Designing a nanobody against a putative Se/S carrier protein

The target is a putative Se/S carrier protein-like domain-containing protein from Lactobacillaceae. Its sequence, possibly a single domain, is: MHAEYGLVVFDSTHEAIKTETLAKNNHFHARLIGTPGKIVAGCGLSLRFEMDDTNQLKKLLDNNNVSYKGFYHALRDGIKSSYTVIK

The starting binder is a 124-residue nanobody: AVQLQASGGGFVQPGGSLRLSCAASGFTFSSSIMGWFRQAPGKEREFVSYIDGRSGNTYYEDSVKGRFTISRDNSKNTVYLQMNSLRAEDTATYYCAAYVIYSGGEYEGVETYWGQGTQVTVSS

Predicted starting complex, target first:
């Protein structure tokens, strides 16, 4: 199985949970997932979103002064997963 | 079935203390993120505190820092909120929440569960 999606990673569970609400209220298809073990983060929750929405979501979070650790491009190929930082 | 039962609310004078409890069942408690929210009449539900079962990290809303303490007891599948130095503005219905992480598919999924509330009233 091949899947591609974006992740927002946080240092704080509080920020992750509030960010899901903000994103859904602004009509993004986003949901919380467990932070992949390969990613160094301060909390166990990350926000999954659609890759095509990367720029719009980043603008939303920055405009709302959300504190996040980073954006990642996630690629799942069967049981293998890879994560690349999005600048 | 997931169940969250919050208790420990009541009436208290300003400056007083209460301890809320939330008994959980139907999921792996020790790895879940447990939290408390509150909602006053006519207001939106707001975050109070979380405890992350995997890391043990705790988080607090700024207005409750130094006054409220979240903790957990894995042997009883229970999360607690110790509320000290209570103020009138802490009056609300307090809700327990669980963010349960499941293994599966493309990634670890998260399901959110809410308990019924317990009323806290702080008044002279």
């Amino acid at each position: 199985m091949h899947a591609e999606y974006g992740l927002v990673v946080f240092d704080s569970t509080h920020e992750a949970i509030k960010t899901e609400t903000l994103a859904k209220n602004n009509h993004f298809h986003a949901r919380l997932i467990g932070t992949p073990g390969k990613i160094v983060a301060g909390c166990g929750l990350s926000l999954r979103f659609e890759m095509d929405d990367t720029n719009q979501l980043k603008k939303l979070l920055d405009n709302n002064n959300v504190s996040y650790k980073g954006f990642y491009h996630a690629l799942r190929d069967g049981i293998k997963s890879s994560y690349t930082v999005i600048k | 079935a997931v169940q969250l039962q919050a208790s420990g609310g009541g009436f208290v004078q300003p400056g007083g203390s209460l301890r809320l409890s939330c008994a959980a069942s139907g999921f792996t408690f020790s790895s879940s993120i447990m939290g408390w929210f509150r909602q006053a009449p006519g207001k939106e539900r707001e975050f109070v505190s979380y405890i992350d079962g995997r890391s043990g990290n705790t988080y607090y809303e700024d207005s409750v820092k130094g006054r409220f303490t979240i903790s957990r007891d894995n042997s009883k599948n229970t999360v607690y909120l110790q509320m000290n130095s209570l103020r009138a503005e802490d009056t609300a219905t307090y809700y327990c929440a669980a963010y349960v992480i499941y293994s599966g598919g493309e990634y670890e999924g998260v399901e959110t569960y809410w308990g019924q509330g317990t009323q806290v009233t702080v008044s002279s």

The site spans the target's helical residues T13, H14 and I17, strand residues including R31 to G34, L45 and R76, and nearby loops. Numbering is sequential along each chain, with no antibody scheme. All structures here are modeled, so read every effect on binding as a prediction. Each design mutates the baseline, the best nanobody so far.

Problem: How does E108->Y, in CDR3, fare against the starting baseline?

Solution: It is predicted to fare worse. E108 makes a backbone-to-backbone hydrogen bond with target G34. Tyrosine could in principle keep that bond, but the design cannot be placed reliably on the target, leaving the cause unclear.

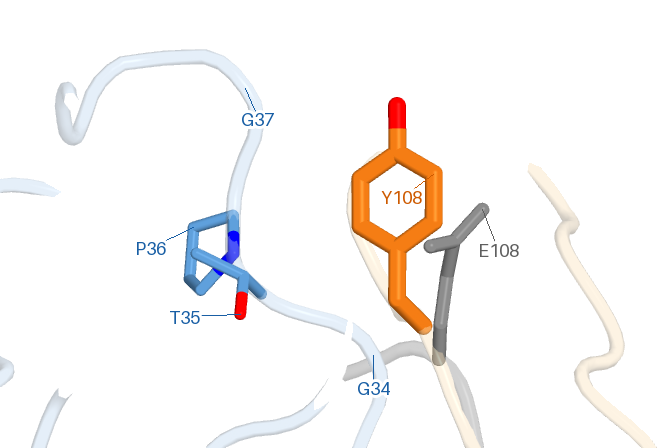
E108->Y, with the old side chain in gray, the new one in orange and target G34 to G37 in blue. Here and below, any dashes link polar atoms that lie close in one sampled model; only those that persist from model to model count as bonds in the text.

Problem: Would ordering Y107->N give me a better binder?

Solution: No, the prediction is an equivalent binder. This CDR3 tyrosine lies against target Y5, I33 and R48, whereas asparagine only grazes target R76, and binder E108 loses its backbone bond. The contacts don't explain why these losses cost so little.

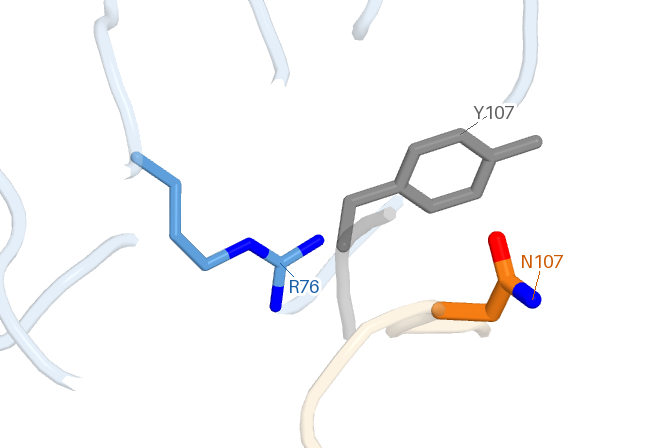
Y107->N near target R76, with the old binder laid onto the new pose.

Problem: If V110->L were made, would binding suffer?

Solution: Yes, predicted binding suffers. V110, in CDR3, nestles against target L32, I33 and L45. Leucine is also hydrophobic, yet yields no dependable pose, perhaps because it reaches too far.

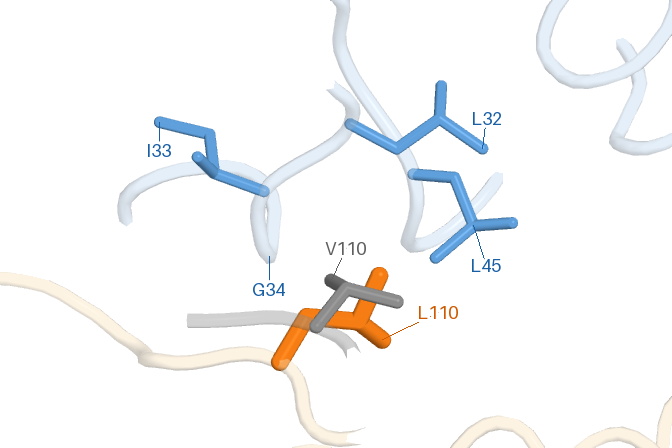
V110->L beside target L32, I33, G34 and L45.

Problem: How does V110->Y compare with the baseline?

Solution: It fares worse in the models. Valine's hydrophobic contacts give way to an uncertain placement. A ring with a polar tip may be hard to accommodate here.

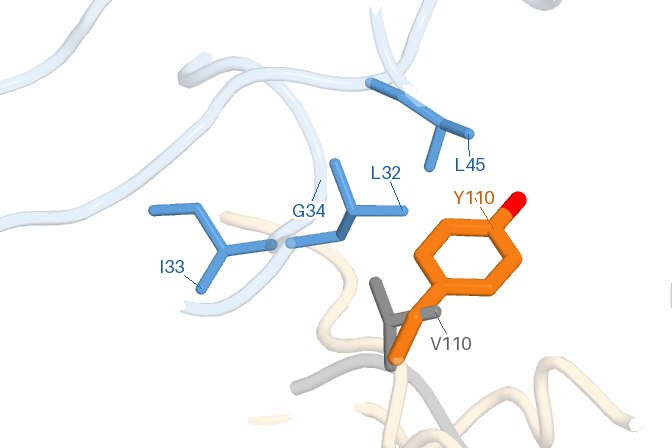
V110->Y beside target L32, I33, G34 and L45.

Problem: Would combining D52->N, I101->F, E106->Y and E108->Y give me a better binder?

Solution: No, an equivalent one is expected. In CDR2, position 52 loses its faint contact with target T13 and G44. In CDR3, F101 still meets target L45, and Y106 trades target A3 for M1. The backbone bonds from 106 and 108 to target R76 and G34 survive, so neither strictly needs glutamate.

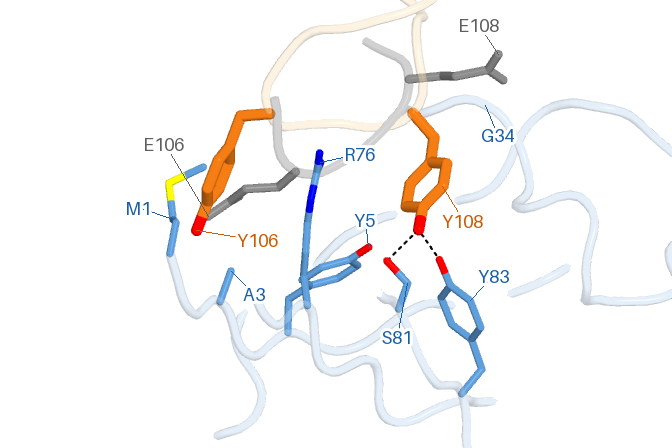
E106->Y and E108->Y with target residues including M1, A3, G34 and R76.

Problem: Would binding suffer with Y99->H?

Solution: No, it is predicted to hold steady. This CDR3 ring stays against target I17 while exchanging L32 for L45. Binder D52 gains a hydrogen bond to the target's G44 backbone, and binder Y50 leaves target H14, so gains and losses may cancel.

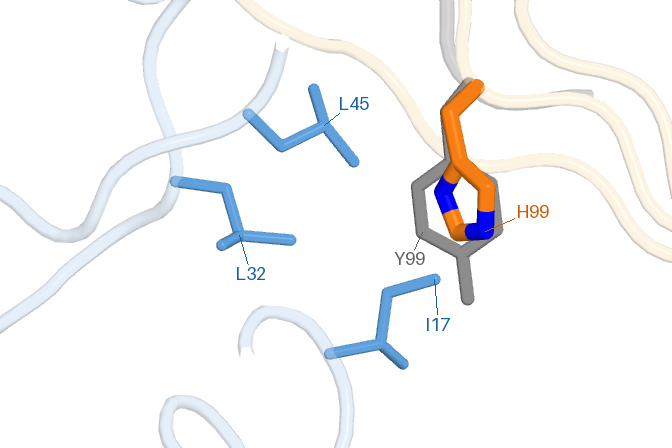
Y99->H with target I17, L32 and L45.

Problem: How does G105->L fare against the baseline?

Solution: It is predicted to fare better. The CDR3 glycine offers a backbone hydrogen bond to target R76, while leucine rests against target M1. The added hydrophobic contact may be what helps. This design becomes the baseline.

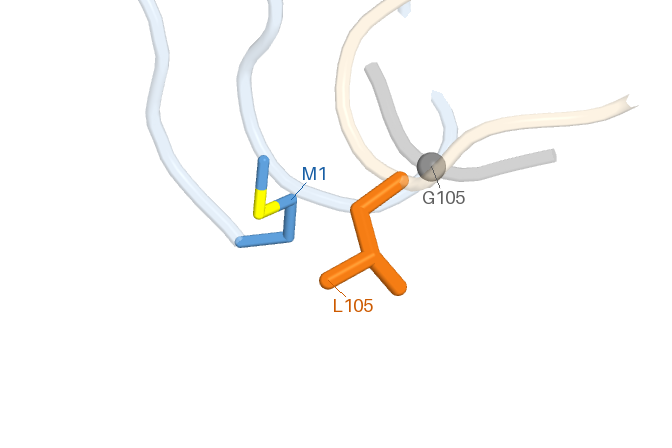
G105->L beside target M1.

Problem: Would ordering Y59->D give me a better binder?

Solution: Yes, a better one is predicted. Y59, in CDR2, covers target S12, T13 and G42 and bonds to the G42 backbone. Aspartate instead hydrogen-bonds to target S12 and the backbone of T13 and H14. It probably caps the start of the helix, where exposed amide groups welcome a negative charge. The baseline takes on D59.

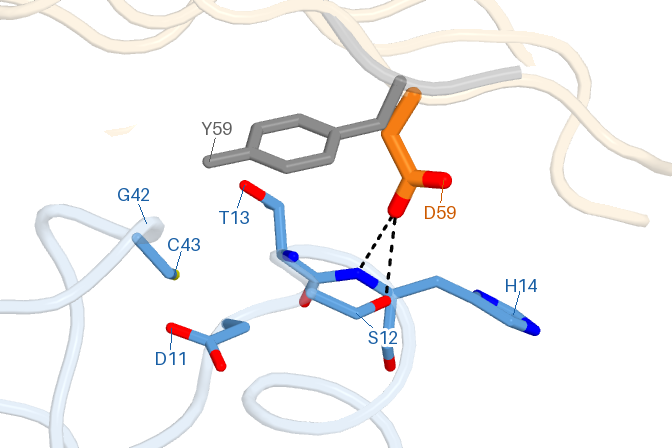
Y59->D with target residues including S12, T13, H14 and G42.

Problem: If L105->V were made, would binding suffer?

Solution: No, modeled binding holds steady. In the current baseline, L105 makes a backbone bond to target R76, while valine leans on target M1. Either side chain seems acceptable, and leucine stays.

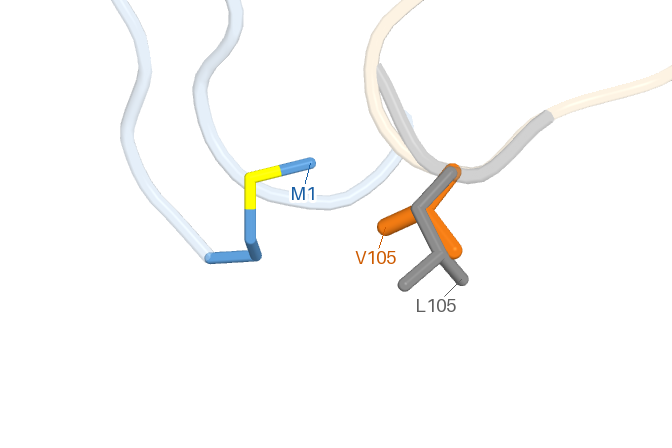
L105->V beside target M1.

Problem: How does I33->L, in the binder's CDR1, fare?

Solution: It is predicted to fare worse. Isoleucine sits against target G44 and L45, and leucine keeps L45 but swaps G44 for T13. The two side chains are isomers, which points to shape as the cause.

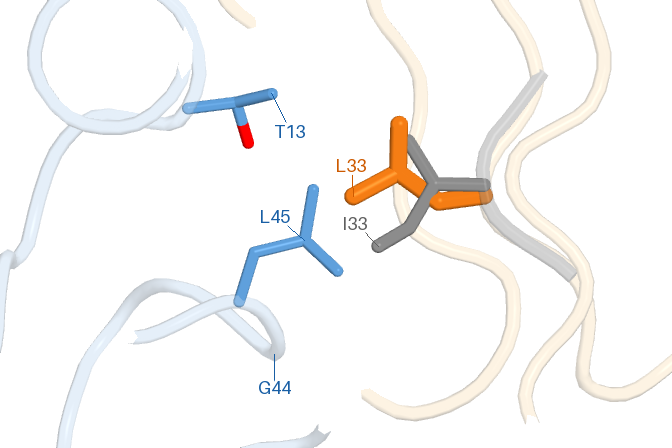
Binder I33->L with target T13, G44 and L45.

Problem: Would V110->W give me a better binder?

Solution: No, the prediction is a far worse one. Valine's fit against target L32, I33 and L45 has no trustworthy replacement in the model. Leucine, tyrosine and tryptophan are all larger than valine and all lose ground, suggesting limited room.

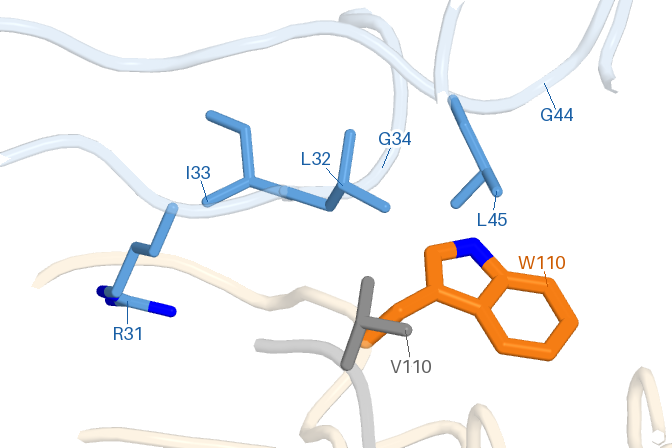
V110->W with target R31 to G34, G44 and L45.

Problem: Would D52->T hurt binding?

Solution: Yes, binding is expected to suffer. D52 hydrogen-bonds to the target's G44 backbone in this baseline. Threonine only brushes target T13, and binder I101 loses contact with target G34. The missing hydrogen bond is a plausible cause.

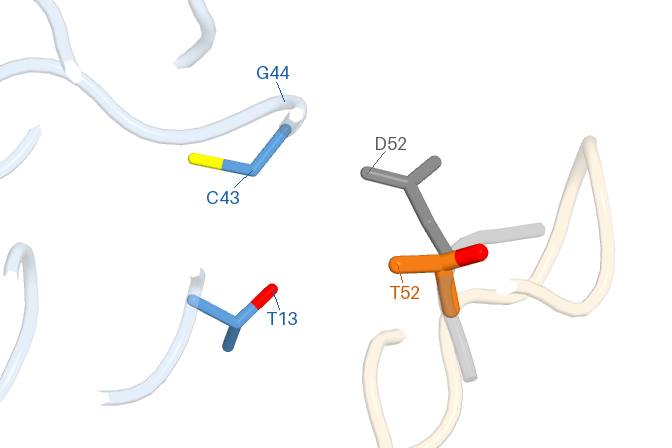
D52->T with target T13, C43 and G44.

Problem: How does I33->N compare with the baseline?

Solution: It is predicted to fare far better. Asparagine keeps the contact with target L45 and adds a hydrogen bond to T13. Binder R54 gains contacts with target T35 and I39, and binder N57 with target D11, while binder E106 and Y107 lose some packing. The benefit may therefore extend beyond the new amide. N33 joins the baseline.

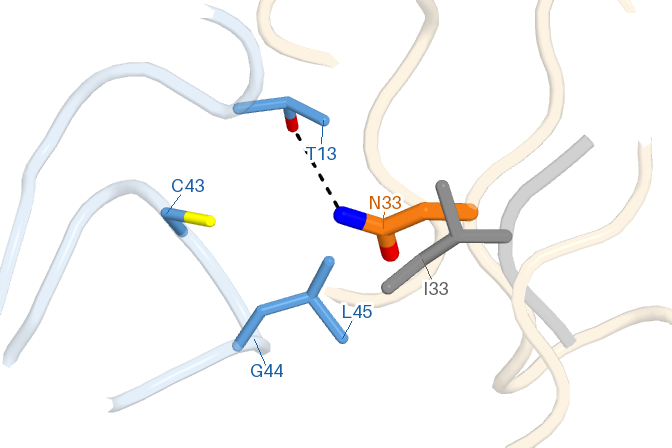
Binder I33->N with target T13, C43, G44 and L45.

Problem: Would ordering G109->D give me a better binder?

Solution: No, a far worse one is predicted. This CDR3 glycine skims target L32 and I33, while aspartate forms a salt bridge with target R31. Binder E106 and Y107 gain packing, but R54 and N57 lose their recent contacts, which may outweigh the attractive charge pair.

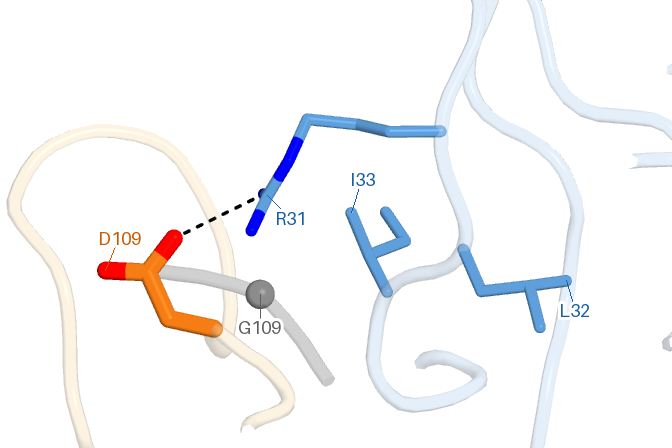
G109->D with target R31, L32 and I33.

Problem: If I101->F were made, would binding suffer?

Solution: Yes, predicted binding suffers greatly. Both side chains meet target G34 and L45, but the nanobody shifts. Binder F37 reaches target I17, binder Y50 exchanges target H14 for L45, and binder N33 loses its hold on target T13 and L45. The ring may favor a pose that suits these neighbors poorly.

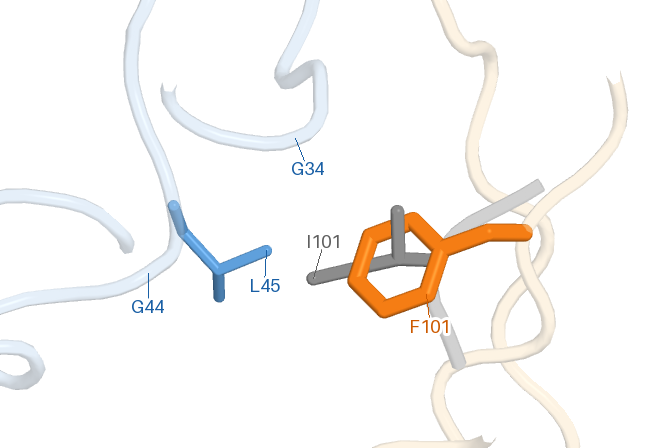
I101->F with target G34, G44 and L45.

Problem: How do N33->I, Y50->S, I101->F and G109->D fare together?

Solution: They are predicted to fare better. Binder I33 gives up the bond to target T13 and lies against G44 and L45. In CDR2, Y50 spans target T13, H14 and I17, whereas serine touches only T13. F101 keeps target G34 and L45, and D109 pairs with target R31. The pose shifts, bringing framework F37 and F47 onto target I17 and breaking binder D52's bond to target G44.

Two of these mutations are strongly unfavorable alone. Shrinking Y50 might make room for the shifted pose, but no design isolates that effect. All four enter the baseline.

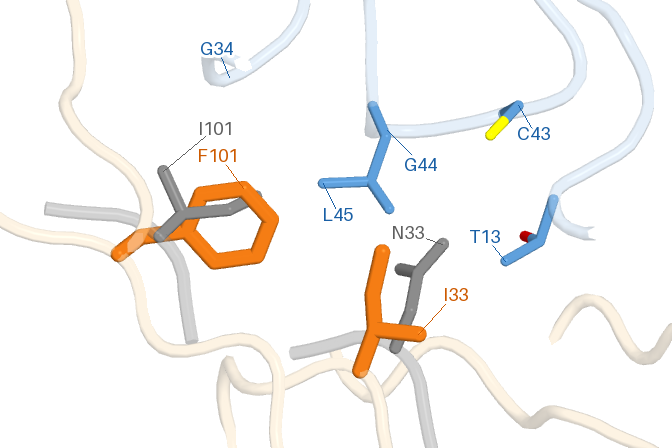
N33->I and I101->F with target T13, G34, C43, G44 and L45.

Problem: Would S50->R, D52->R, Y99->S and L105->I give me a better binder?

Solution: No, a far worse one is expected. In the baseline, S50 touches target T13, Y99 rests on target I17 and L45, and D52 and L105 make only glancing contacts. The new design has no reliable placement. Crowding by the arginines or loss of the ring could be responsible, but their effects can't be separated.

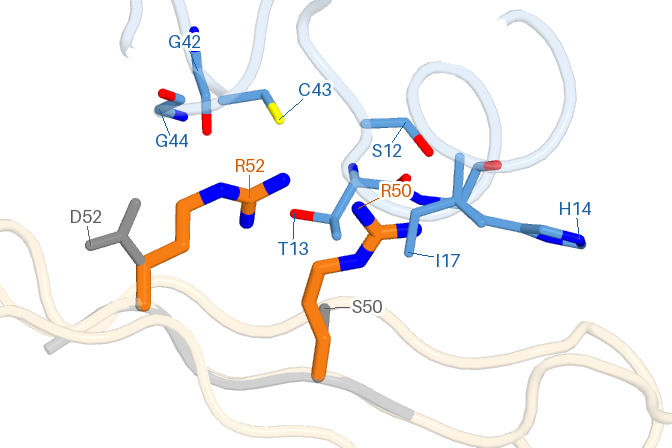
S50->R and D52->R laid onto the baseline pose, near target residues including T13, H14, I17 and G44.

Problem: Would binding suffer with D59->Y?

Solution: Yes, modeled binding suffers. Tyrosine lies against target S12 and T13 without aspartate's hydrogen bonds, and binder I33, N57 and E106 also lose contacts. This supports the helix-capping explanation in a second setting.

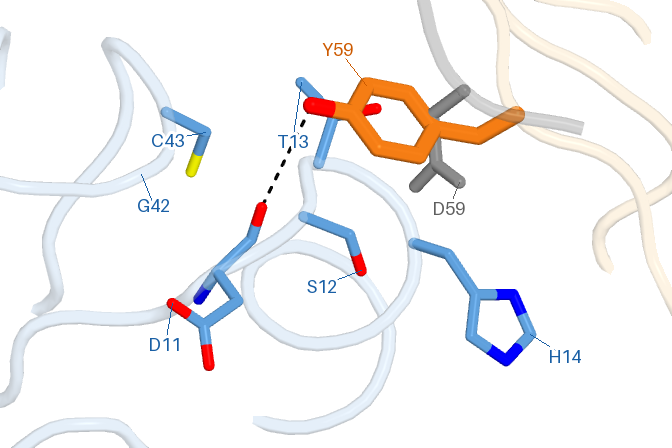
D59->Y with target residues including S12, T13, H14 and G42.

Problem: How do N57->L, L105->A, E106->Y and D109->W fare together?

Solution: They are predicted to fare about equally with the baseline, which stays. L57 replaces a bond to the target's G42 backbone with packing against C43. A105 bonds through its backbone to target R76, which leucine only grazes here, and Y106 adds packing on that arginine. W109 lies against target R31 while binder E111 takes over the salt bridge. These exchanges seem to balance.

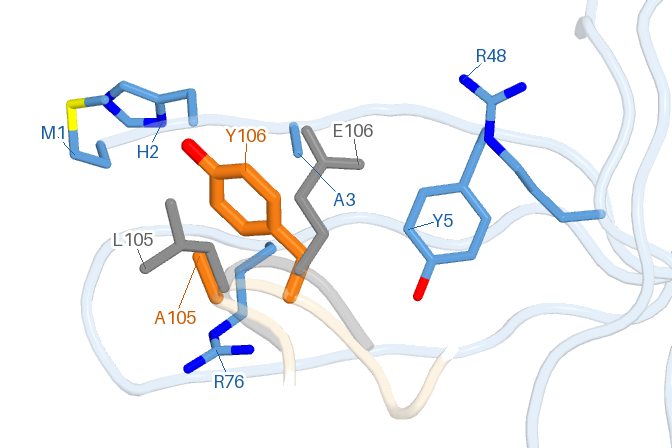
E106->Y and L105->A with target residues including M1, A3 and R76.

The best design overall carries Y50->S, Y59->D, I101->F, G105->L and G109->D, and is predicted to bind far better than the start. Its sequence is: AVQLQASGGGFVQPGGSLRLSCAASGFTFSSSIMGWFRQAPGKEREFVSSIDGRSGNTDYEDSVKGRFTISRDNSKNTVYLQMNSLRAEDTATYYCAAYVFYSGLEYEDVETYWGQGTQVTVSS

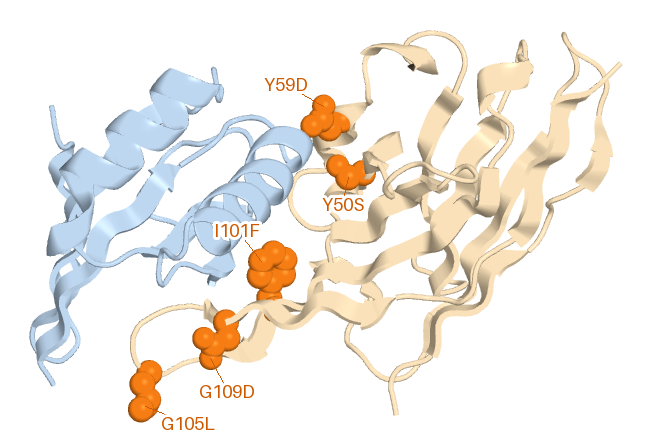
The final complex, with the target in pale blue, the binder in pale orange and side chains that differ from the start as orange spheres.

At the target's helix, the predictions favor aspartate at binder position 59, hydrogen-bonding to target S12, T13 and H14. Binder aromatics F37, F47 and Y99 cover target I17, while binder I33, Y99, F101 and V110 surround target L45. CDR3 adds backbone bonds from positions 106 and 108 to target R76 and G34, and leucine or valine suits position 105, near target M1.

Other preferences depend on context. F101 and D109 are favored together with S50 and I33, although each is costly when added alone beside N33 and Y50. With Y50 and I101 in place, asparagine is the preferred residue of those tried at 33. The predictions argue against enlarging V110, placing leucine at 33 or threonine at 52, introducing Y108 alone, or combining arginines at 50 and 52 with loss of the ring at 99.